# Substitutions in a minibinder against a YciK family oxidoreductase

The target was a YciK family oxidoreductase from Pseudomonadota.

Target sequence: MPGPDERLEGGAFVVTGASRGIGRAIALDLARRGASVVLVAKKRAGLEAVLDIIEGFGGQAVAVDVDLGDHEKLVAVADAIGQLHPQINGLVNAAAALGPMTALEWTDLANWRRVIDVNLTGTFAMTRVLMPLLRKAPWASIVNLSAAQGRQGRAWWGAYSAAKFGVESLTQTWAQELEKTEVRINAVDPGPTQTDMRQRAYPGEMPDRNPPPEQILPIFRFLLSPASRGVTGRALNARDFMPE

Starting binder sequence: DFDFDDEDDEEEVEFQFEAFKQQVYQYMASGDKKLAKEFVEEFAEQLEMRIEFFGFDDLLEALEEIVEEVFN

Co-folded model of the target and the binder:
Amino acid sequence: MPGPDERLEGGAFVVTGASRGIGRAIALDLARRGASVVLVAKKRAGLEAVLDIIEGFGGQAVAVDVDLGDHEKLVAVADAIGQLHPQINGLVNAAAALGPMTALEWTDLANWRRVIDVNLTGTFAMTRVLMPLLRKAPWASIVNLSAAQGRQGRAWWGAYSAAKFGVESLTQTWAQELEKTEVRINAVDPGPTQTDMRQRAYPGEMPDRNPPPEQILPIFRFLLSPASRGVTGRALNARDFMPE
Amino acid sequence: DFDFDDEDDEEEVEFQFEAFKQQVYQYMASGDKKLAKEFVEEFAEQLEMRIEFFGFDDLLEALEEIVEEVFN
Repeated sequence: MPGPDERLEGGAFVVTGASRGIGRAIALDLARRGASVVLVAKKRAGLEAVLDIIEGFGGQAVAVDVDLGDHEKLVAVADAIGQLHPQINGLVNAAAALGPMTALEWTDLANWRRVIDVNLTGTFAMTRVLMPLLRKAPWASIVNLSAAQGRQGRAWWGAYSAAKFGVESLTQTWAQELEKTEVRINAVDPGPTQTDMRQRAYPGEMPDRNPPPEQILPIFRFLLSPASRGVTGRALNARDFMPE
Repeated sequence: DFDFDDEDDEEEVEFQFEAFKQQVYQYMASGDKKLAKEFVEEFAEQLEMRIEFFGFDDLLEALEEIVEEVFN
């Protein structure tokens, strides 16, 4: 397994959902190890905060603000990325919207569509438009963020769960179609991660200690490296690869 | 910084709160207090985190009142 000091000089990676959470942690880790990172998220302000951190330690990144639900814009985004990086070694699809917290029969159709448009169609569309750049690299890795709700249906998670099941399906489908190439694709459930914000303890709630995002990085370091050659089409759990 | 899904913005969080509230009250109105508790336990933390991130103090107070009503 590659360690936190494994260098990625000359590598280029696209990370969606890069302004917060797991996407942010992965983007920072790639840049700290010498890769060039294209930071993608809906809100520019969040991207600029991440960009400032990367520039502060001498890393290389650019920010691209786009709503993955605006599918027509993604071709132009891919063209701009290709002018900067004629090939890329990876794509991390970490962007997601949770959507409405309610039972399926009460889920407003517009909110249902929004979740599908961002989490499923946006993941498909972004991967599709970047595929030519991924195919040009001597190795390339696509990592799709999944969730427990993408592998087992749960009440009230409606559209989010449907989209993540779809992402699992896209992962398996593309892995088979890419079999003869140097492009691999895998789905990773990161599990819940530690928040920085103090949470109200609700009656009946047990305190739970979630790992900080940094502790679940080992599987992503492995997948986003030459070491994962031959690993494709997998449904993985980041917590299975945590140190200690 | 807050650790939640990157594509949720202010408008989406307001819709999330309204959907959450309506679901709780539907369960309470039909006498399904156990389901109301389970639903709140599943989502209150995630909703609170988003509400606090965007500074919706009135929604935070409303969320706290809903939780108290469900568990008392």

All structures were modelled, and every statement about binding is a prediction drawn from them rather than a measurement.

## Step 1: Phe53→Tyr

With Phe53→Tyr in the binder's second helix, predicted binding came out about equal to that of the starting design. Either ring only grazed the target's Arg20, and the added hydroxyl found no partner. The starting design remained the parent sequence.

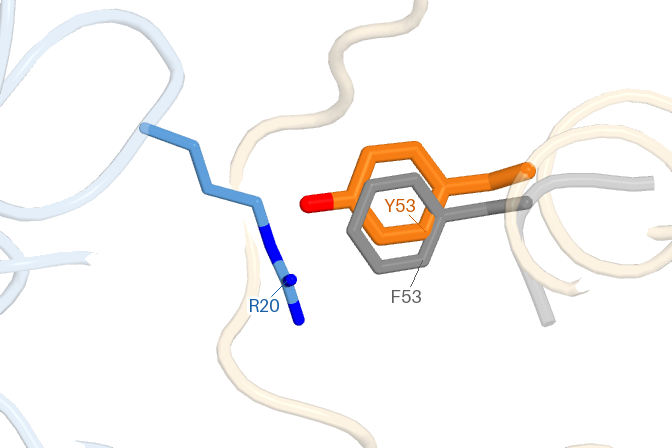
Phe53→Tyr beside target Arg20, with the old side chain in gray, the new one in orange and the target in blue. Each close-up shows one of several predicted models, with close polar atoms joined by dashes; the text goes by what most predictions agree on, which may be fewer bonds.

## Step 2: Phe15→Val, Glu38→Ala and Phe43→Ala

Phe15→Val in the first helix, with Glu38→Ala and Phe43→Ala in the second, yielded a binder predicted to grip the target more firmly. Val15, like Phe15, made only glancing contact. Ala38 settled against target Trp156, which the glutamate had merely brushed. Ala43 still touched target Met101 but gave up the phenyl ring's contacts with Trp156 and Trp157.

Binder Gln46 now lay against target Met101 and Trp157, and binder Ala19 against target Pro100, although the binder's Gln16 and Gln23 lost hydrogen bonds. Smaller side chains may have let the helices fit this hydrophobic surface better, but no single substitution could be credited. The variant became the parent sequence.

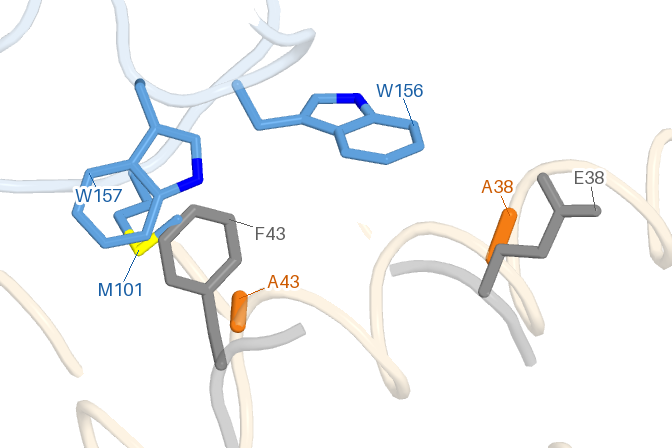
Phe43→Ala and Glu38→Ala with target Met101, Trp156 and Trp157.

## Step 3: Asp6→Phe

With Asp6→Phe in the binder's N-terminal loop, predicted affinity decreased. The backbone hydrogen bond to target Arg20 survived, and the ring added packing against target Ala96, Leu98 and Tyr160. These contacts did not explain the loss, and the substitution was discarded.

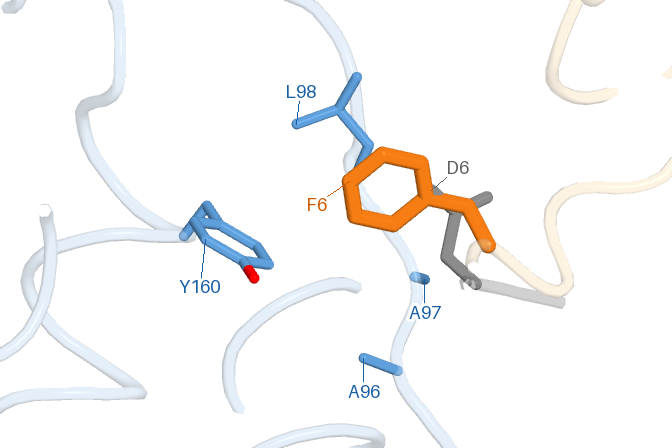
Asp6→Phe with target Ala96, Ala97, Leu98 and Tyr160.

## Step 4: Gln23→Thr

Gln23→Thr, in the first helix, appeared to improve binding in the model. The glutamine had formed a hydrogen bond to the backbone of target Ala103. Threonine instead bonded to target Thr102 and nestled against both that residue and Trp106. Its short, branched side chain carries a hydroxyl beside a methyl group, which probably suited a site with a polar partner next to an indole ring. The substitution joined the parent sequence.

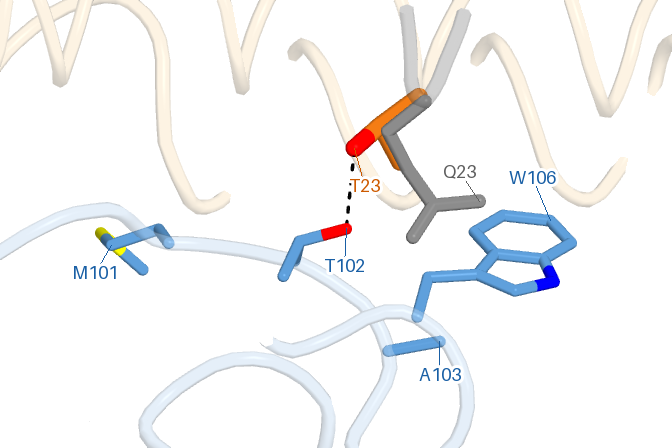
Gln23→Thr with target Met101, Thr102, Ala103 and Trp106.

## Step 5: Phe4→Asp

The loop variant Phe4→Asp was predicted to perform on par with the parent sequence. Phenylalanine had rested on target Arg20, whereas aspartate only skimmed target Ala94 and Ala96. The binder shifted, bringing its Glu45 and Glu48 against target Tyr202, which may have offset the lost packing. The substitution was not kept.

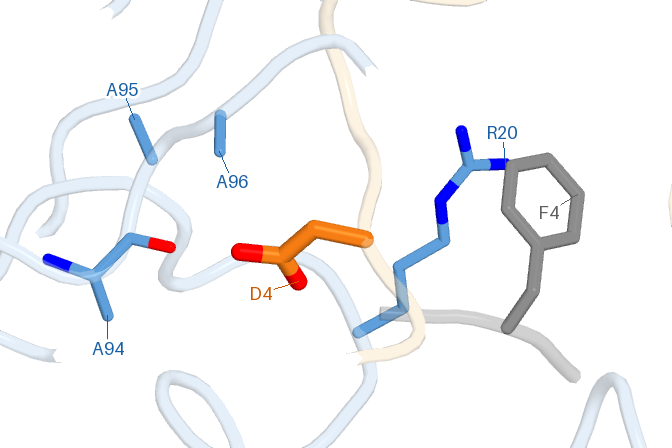
Phe4→Asp with target Arg20, Ala94, Ala95 and Ala96, the old binder superposed on the new pose.

## Step 6: Asp6→Phe, Gln26→Arg and Ser30→Gln

Asp6→Phe, combined with Gln26→Arg and Ser30→Gln in the first helix, registered as making little difference to predicted affinity. In a shifted pose, Phe6 kept the aspartate's contacts and added target Ala96 and Tyr160. Arg26 leaned on target Trp106 as glutamine had, and Gln30 just reached that ring, where serine had made no steady contact. Why Phe6 was tolerated here was unclear, since both its companions and the background differed from step 3. The parent sequence stood.

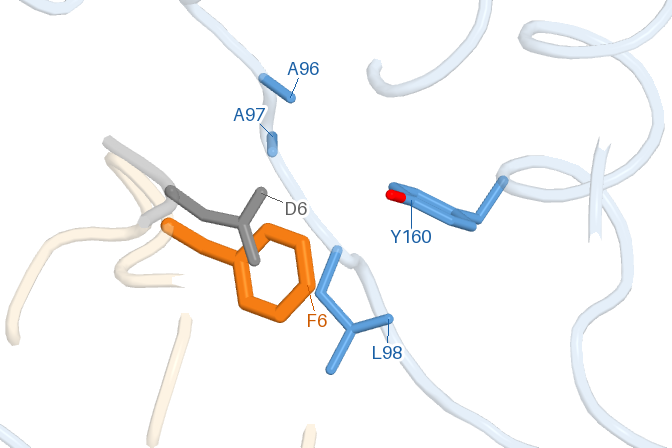
Asp6→Phe beside target Ala96, Ala97, Leu98 and Tyr160.

## Step 7: Asp3→Ala, Phe4→Asp and Phe53→Tyr

With Asp3→Ala, Phe4→Asp and Phe53→Tyr, computed binding came out level with the parent sequence. Both loop positions let go of target Arg20, and the hydrogen bond from binder Asp3 to the backbone of target Gly21 disappeared. As the binder moved, its Tyr53 left target Arg20 for Met197 and Arg200. Gains along the second helix plausibly balanced losses in the loop, and nothing was carried forward.

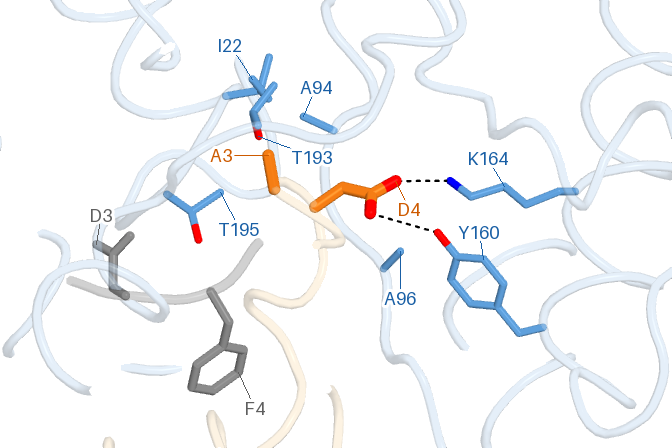
Asp3→Ala and Phe4→Asp with target residues including Ile22, Tyr160 and Thr195, the old binder superposed on the new pose.

## Step 8: Asp5→Glu

Asp5→Glu in the loop yielded a binder expected to hold the target about as firmly as the parent sequence did. Aspartate had touched target Ile22 and bonded to its backbone. The longer glutamate lay along target Ala96, Ala97, Leu98 and Tyr160, with hydrogen bonds to Tyr160 and, through its backbone, Arg20. One anchorage seemed as good as the other, and Asp5 was retained.

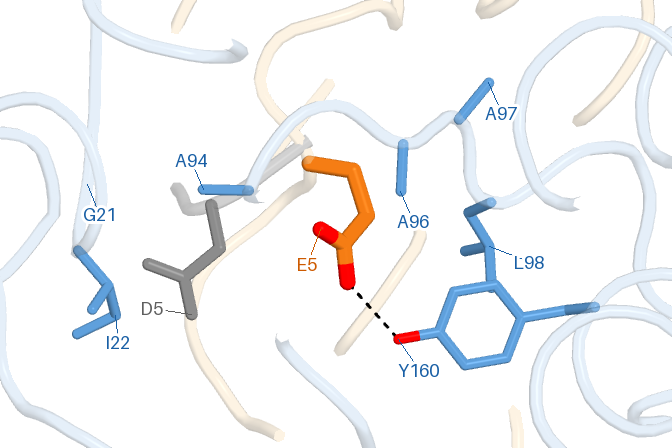
Asp5→Glu with target residues including Ile22, Ala96, Leu98 and Tyr160.

## Step 9: Gln26→Arg, Ala43→Asn and Gln46→Met

The predicted affinity of the variant carrying Gln26→Arg, Ala43→Asn and Gln46→Met decreased. Arg26 stayed on target Trp106 and Asn43 on target Met101, but the pose changed. Met46 held only target Trp157, where glutamine had also touched Leu98 and Met101, and binder Ala38 parted from target Trp156. The second helix seemed less well seated, though this step alone could not say which substitution was responsible. All were dropped.

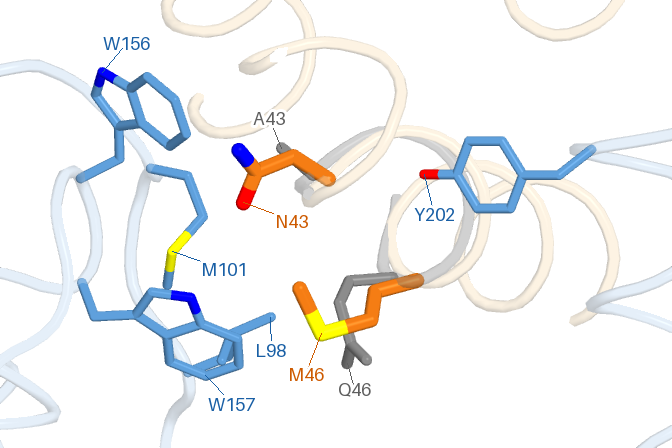
Gln46→Met and Ala43→Asn with target Leu98, Met101, Trp156, Trp157 and Tyr202.

## Step 10: Phe39→Tyr

Phe39→Tyr, in the second helix, appeared to leave modelled binding unchanged. The ring stayed against target Trp156, but packing on target Met101 gave way to a hydrogen bond with that residue's backbone. Binder Thr23 also lost its packing against target Thr102. The polar gain perhaps only repaid the lost packing, and Phe39 was kept.

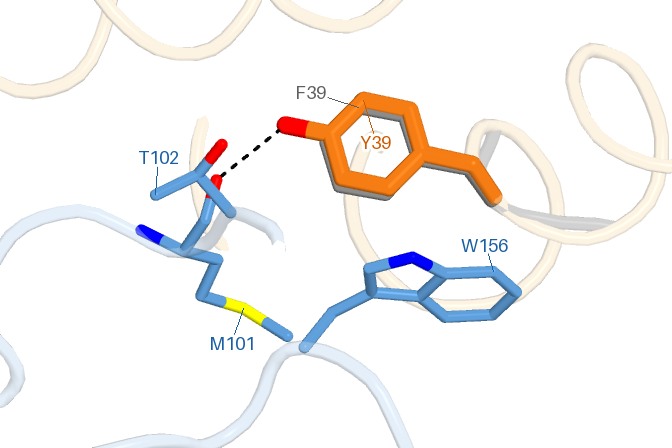
Phe39→Tyr with target Met101, Thr102 and Trp156.

## Step 11: Ala43→Asn

The variant with Ala43→Asn alone was predicted to perform worse than the parent sequence. Asparagine touched target Met101 as alanine had, yet the binder shifted, separating its Ala38 from target Trp156 and its Gln46 from target Met101. A larger, polar amide probably fitted poorly against this hydrophobic patch and disturbed the neighbouring contacts. That could also account for step 9. Alanine stayed.

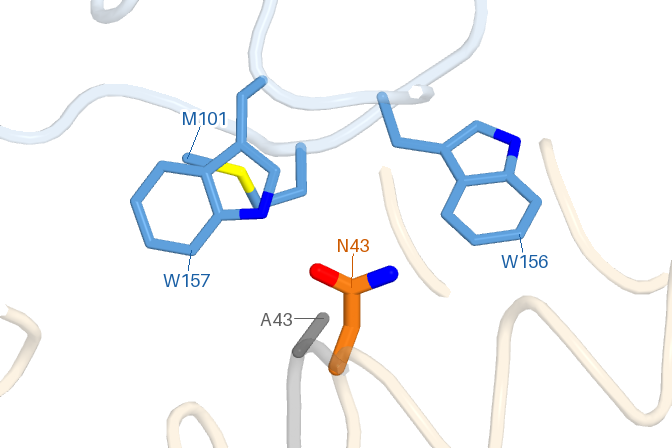
Ala43→Asn with target Met101, Trp156 and Trp157.

## Step 12: Phe4→Asp, Asp5→Glu and Ala43→Asn

Phe4→Asp, Asp5→Glu and Ala43→Asn together registered as a predicted loss of affinity. Asp4 added a salt bridge to target Arg20, and Glu5 traded target Ile22 for contacts including a hydrogen bond to Tyr160. Asn43 still met target Met101, but the helix contacts lost in step 11 vanished again, as did the salt bridge from binder Glu12 to target Lys42. The new loop contacts apparently could not make up for the asparagine, and the variant was set aside.

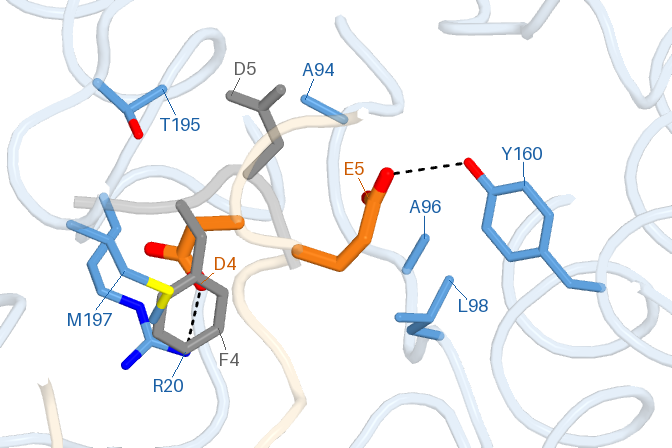
Asp5→Glu and Phe4→Asp with target residues including Arg20, Ala96, Tyr160 and Met197.

## Step 13: Gln46→Met

With Gln46→Met alone, predicted binding came out about the same as for the parent sequence. Methionine covered target Leu98, Met101 and Trp157 just as glutamine had. The two side chains are similar in length, suggesting that reach mattered more here than the amide. Gln46 was retained.

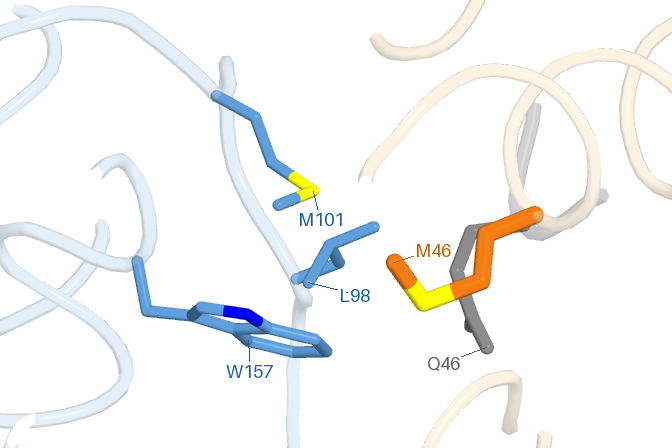
Gln46→Met with target Leu98, Met101 and Trp157.

## Step 14: Phe4→Asp, Asp6→Phe and Gln46→Met

Phe4→Asp, Asp6→Phe and Gln46→Met yielded a binder whose computed grip matched that of the parent sequence. Asp4 kept only a light touch on target Arg20, Phe6 exchanged target Ala97 for Ala96 and Tyr160, and Met46 retained only target Leu98. The contacts gave no clear reason why these changes evened out, and none was adopted.

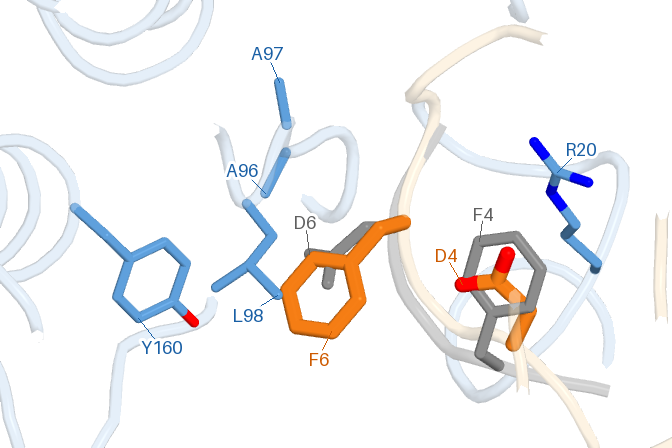
Asp6→Phe and Phe4→Asp with target Arg20, Ala96, Ala97, Leu98 and Tyr160.

## Step 15: Phe2→Tyr, Glu45→Asp and Gln46→Met

With Phe2→Tyr in the loop and Glu45→Asp and Gln46→Met in the second helix, predicted affinity was maintained. Tyr2 left target Thr195 and merely brushed Pro192 and Thr193. Position 45 made scant contact with either acidic side chain, while Met46 kept target Leu98 and Trp157 but not Met101. The lost contacts seemed dispensable in this combination, and the parent sequence was unchanged.

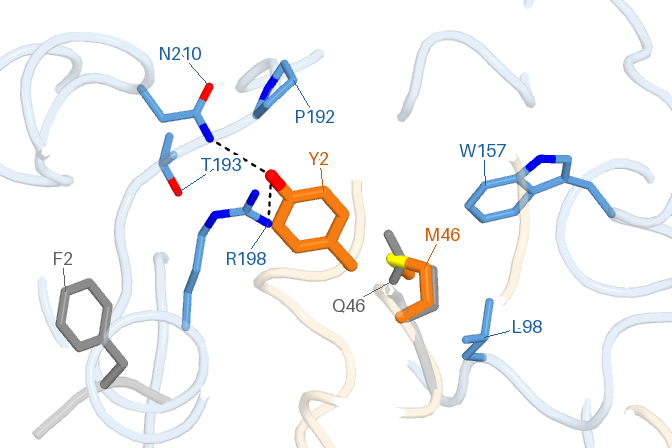
Phe2→Tyr and Gln46→Met with target residues including Leu98, Trp157, Pro192 and Thr193, the old binder superposed on the new pose.

## Step 16: Glu12→Asp, Phe39→Leu and Glu64→Tyr

Glu12→Asp, Phe39→Leu and Glu64→Tyr, in the first, second and third helices respectively, appeared to impair binding in the model. Glu12 had formed salt bridges with target Lys42 and Arg114, whereas the shorter aspartate scarcely reached Lys42. Leu39 kept target Trp156 but lost Met101. Glu64 had only grazed target Ala201, and tyrosine made no lasting contact. The losses at positions 12 and 39 were the likelier causes, though neither was isolated. The variant was discarded.

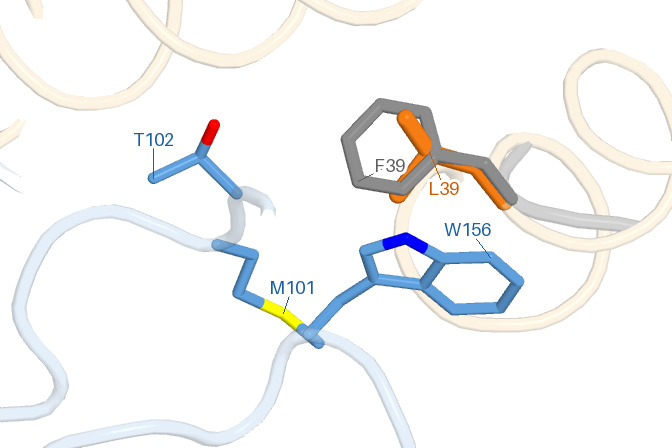
Phe39→Leu with target Met101, Thr102 and Trp156.

## The resulting design

The best design carried Phe15→Val, Gln23→Thr, Glu38→Ala and Phe43→Ala. It was predicted to bind far better than the starting design, and its interface was modelled with confidence.

Final binder sequence: DFDFDDEDDEEEVEVQFEAFKQTVYQYMASGDKKLAKAFVEEAAEQLEMRIEFFGFDDLLEALEEIVEEVFN

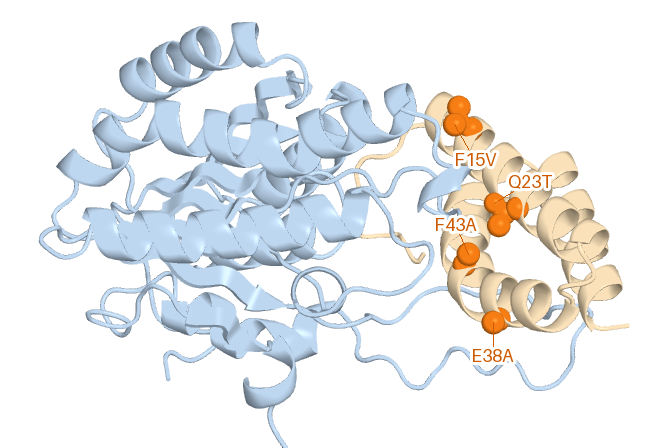
The final complex, with the target in pale blue, the binder in pale orange and the side chains that differ from the start as orange spheres.

## What this target wants from a binder

The predictions favored a close fit against the target's Met101, Trp106, Trp156 and Trp157. On the binder, this meant threonine at 23 for both hydrogen bonding and packing, an aromatic ring at 39, and glutamine or methionine at 46. Alanine served well at 38 and 43, although that gain was shared with Val15. Every variant with asparagine at 43 was predicted to bind more weakly.

Acidic binder residues met the target's basic ones: Asp9 paired with target Lys42 and Lys43, Glu12 with Lys42 and Arg114, Glu42 with Arg154, Glu48 with Arg200, and Glu52 with Arg198. Only Glu12 was varied, and the predictions argued against shortening it while also removing the ring at 39.

The binder's N-terminal loop, lying along target Arg20 and Ala96 to Leu98, accepted several substitutions without predicted gain, and phenylalanine at 6 was unfavorable on its own despite its added contacts. Overall, the predictions favored compact, well-matched side chains on the helices over extra bulk in the loop.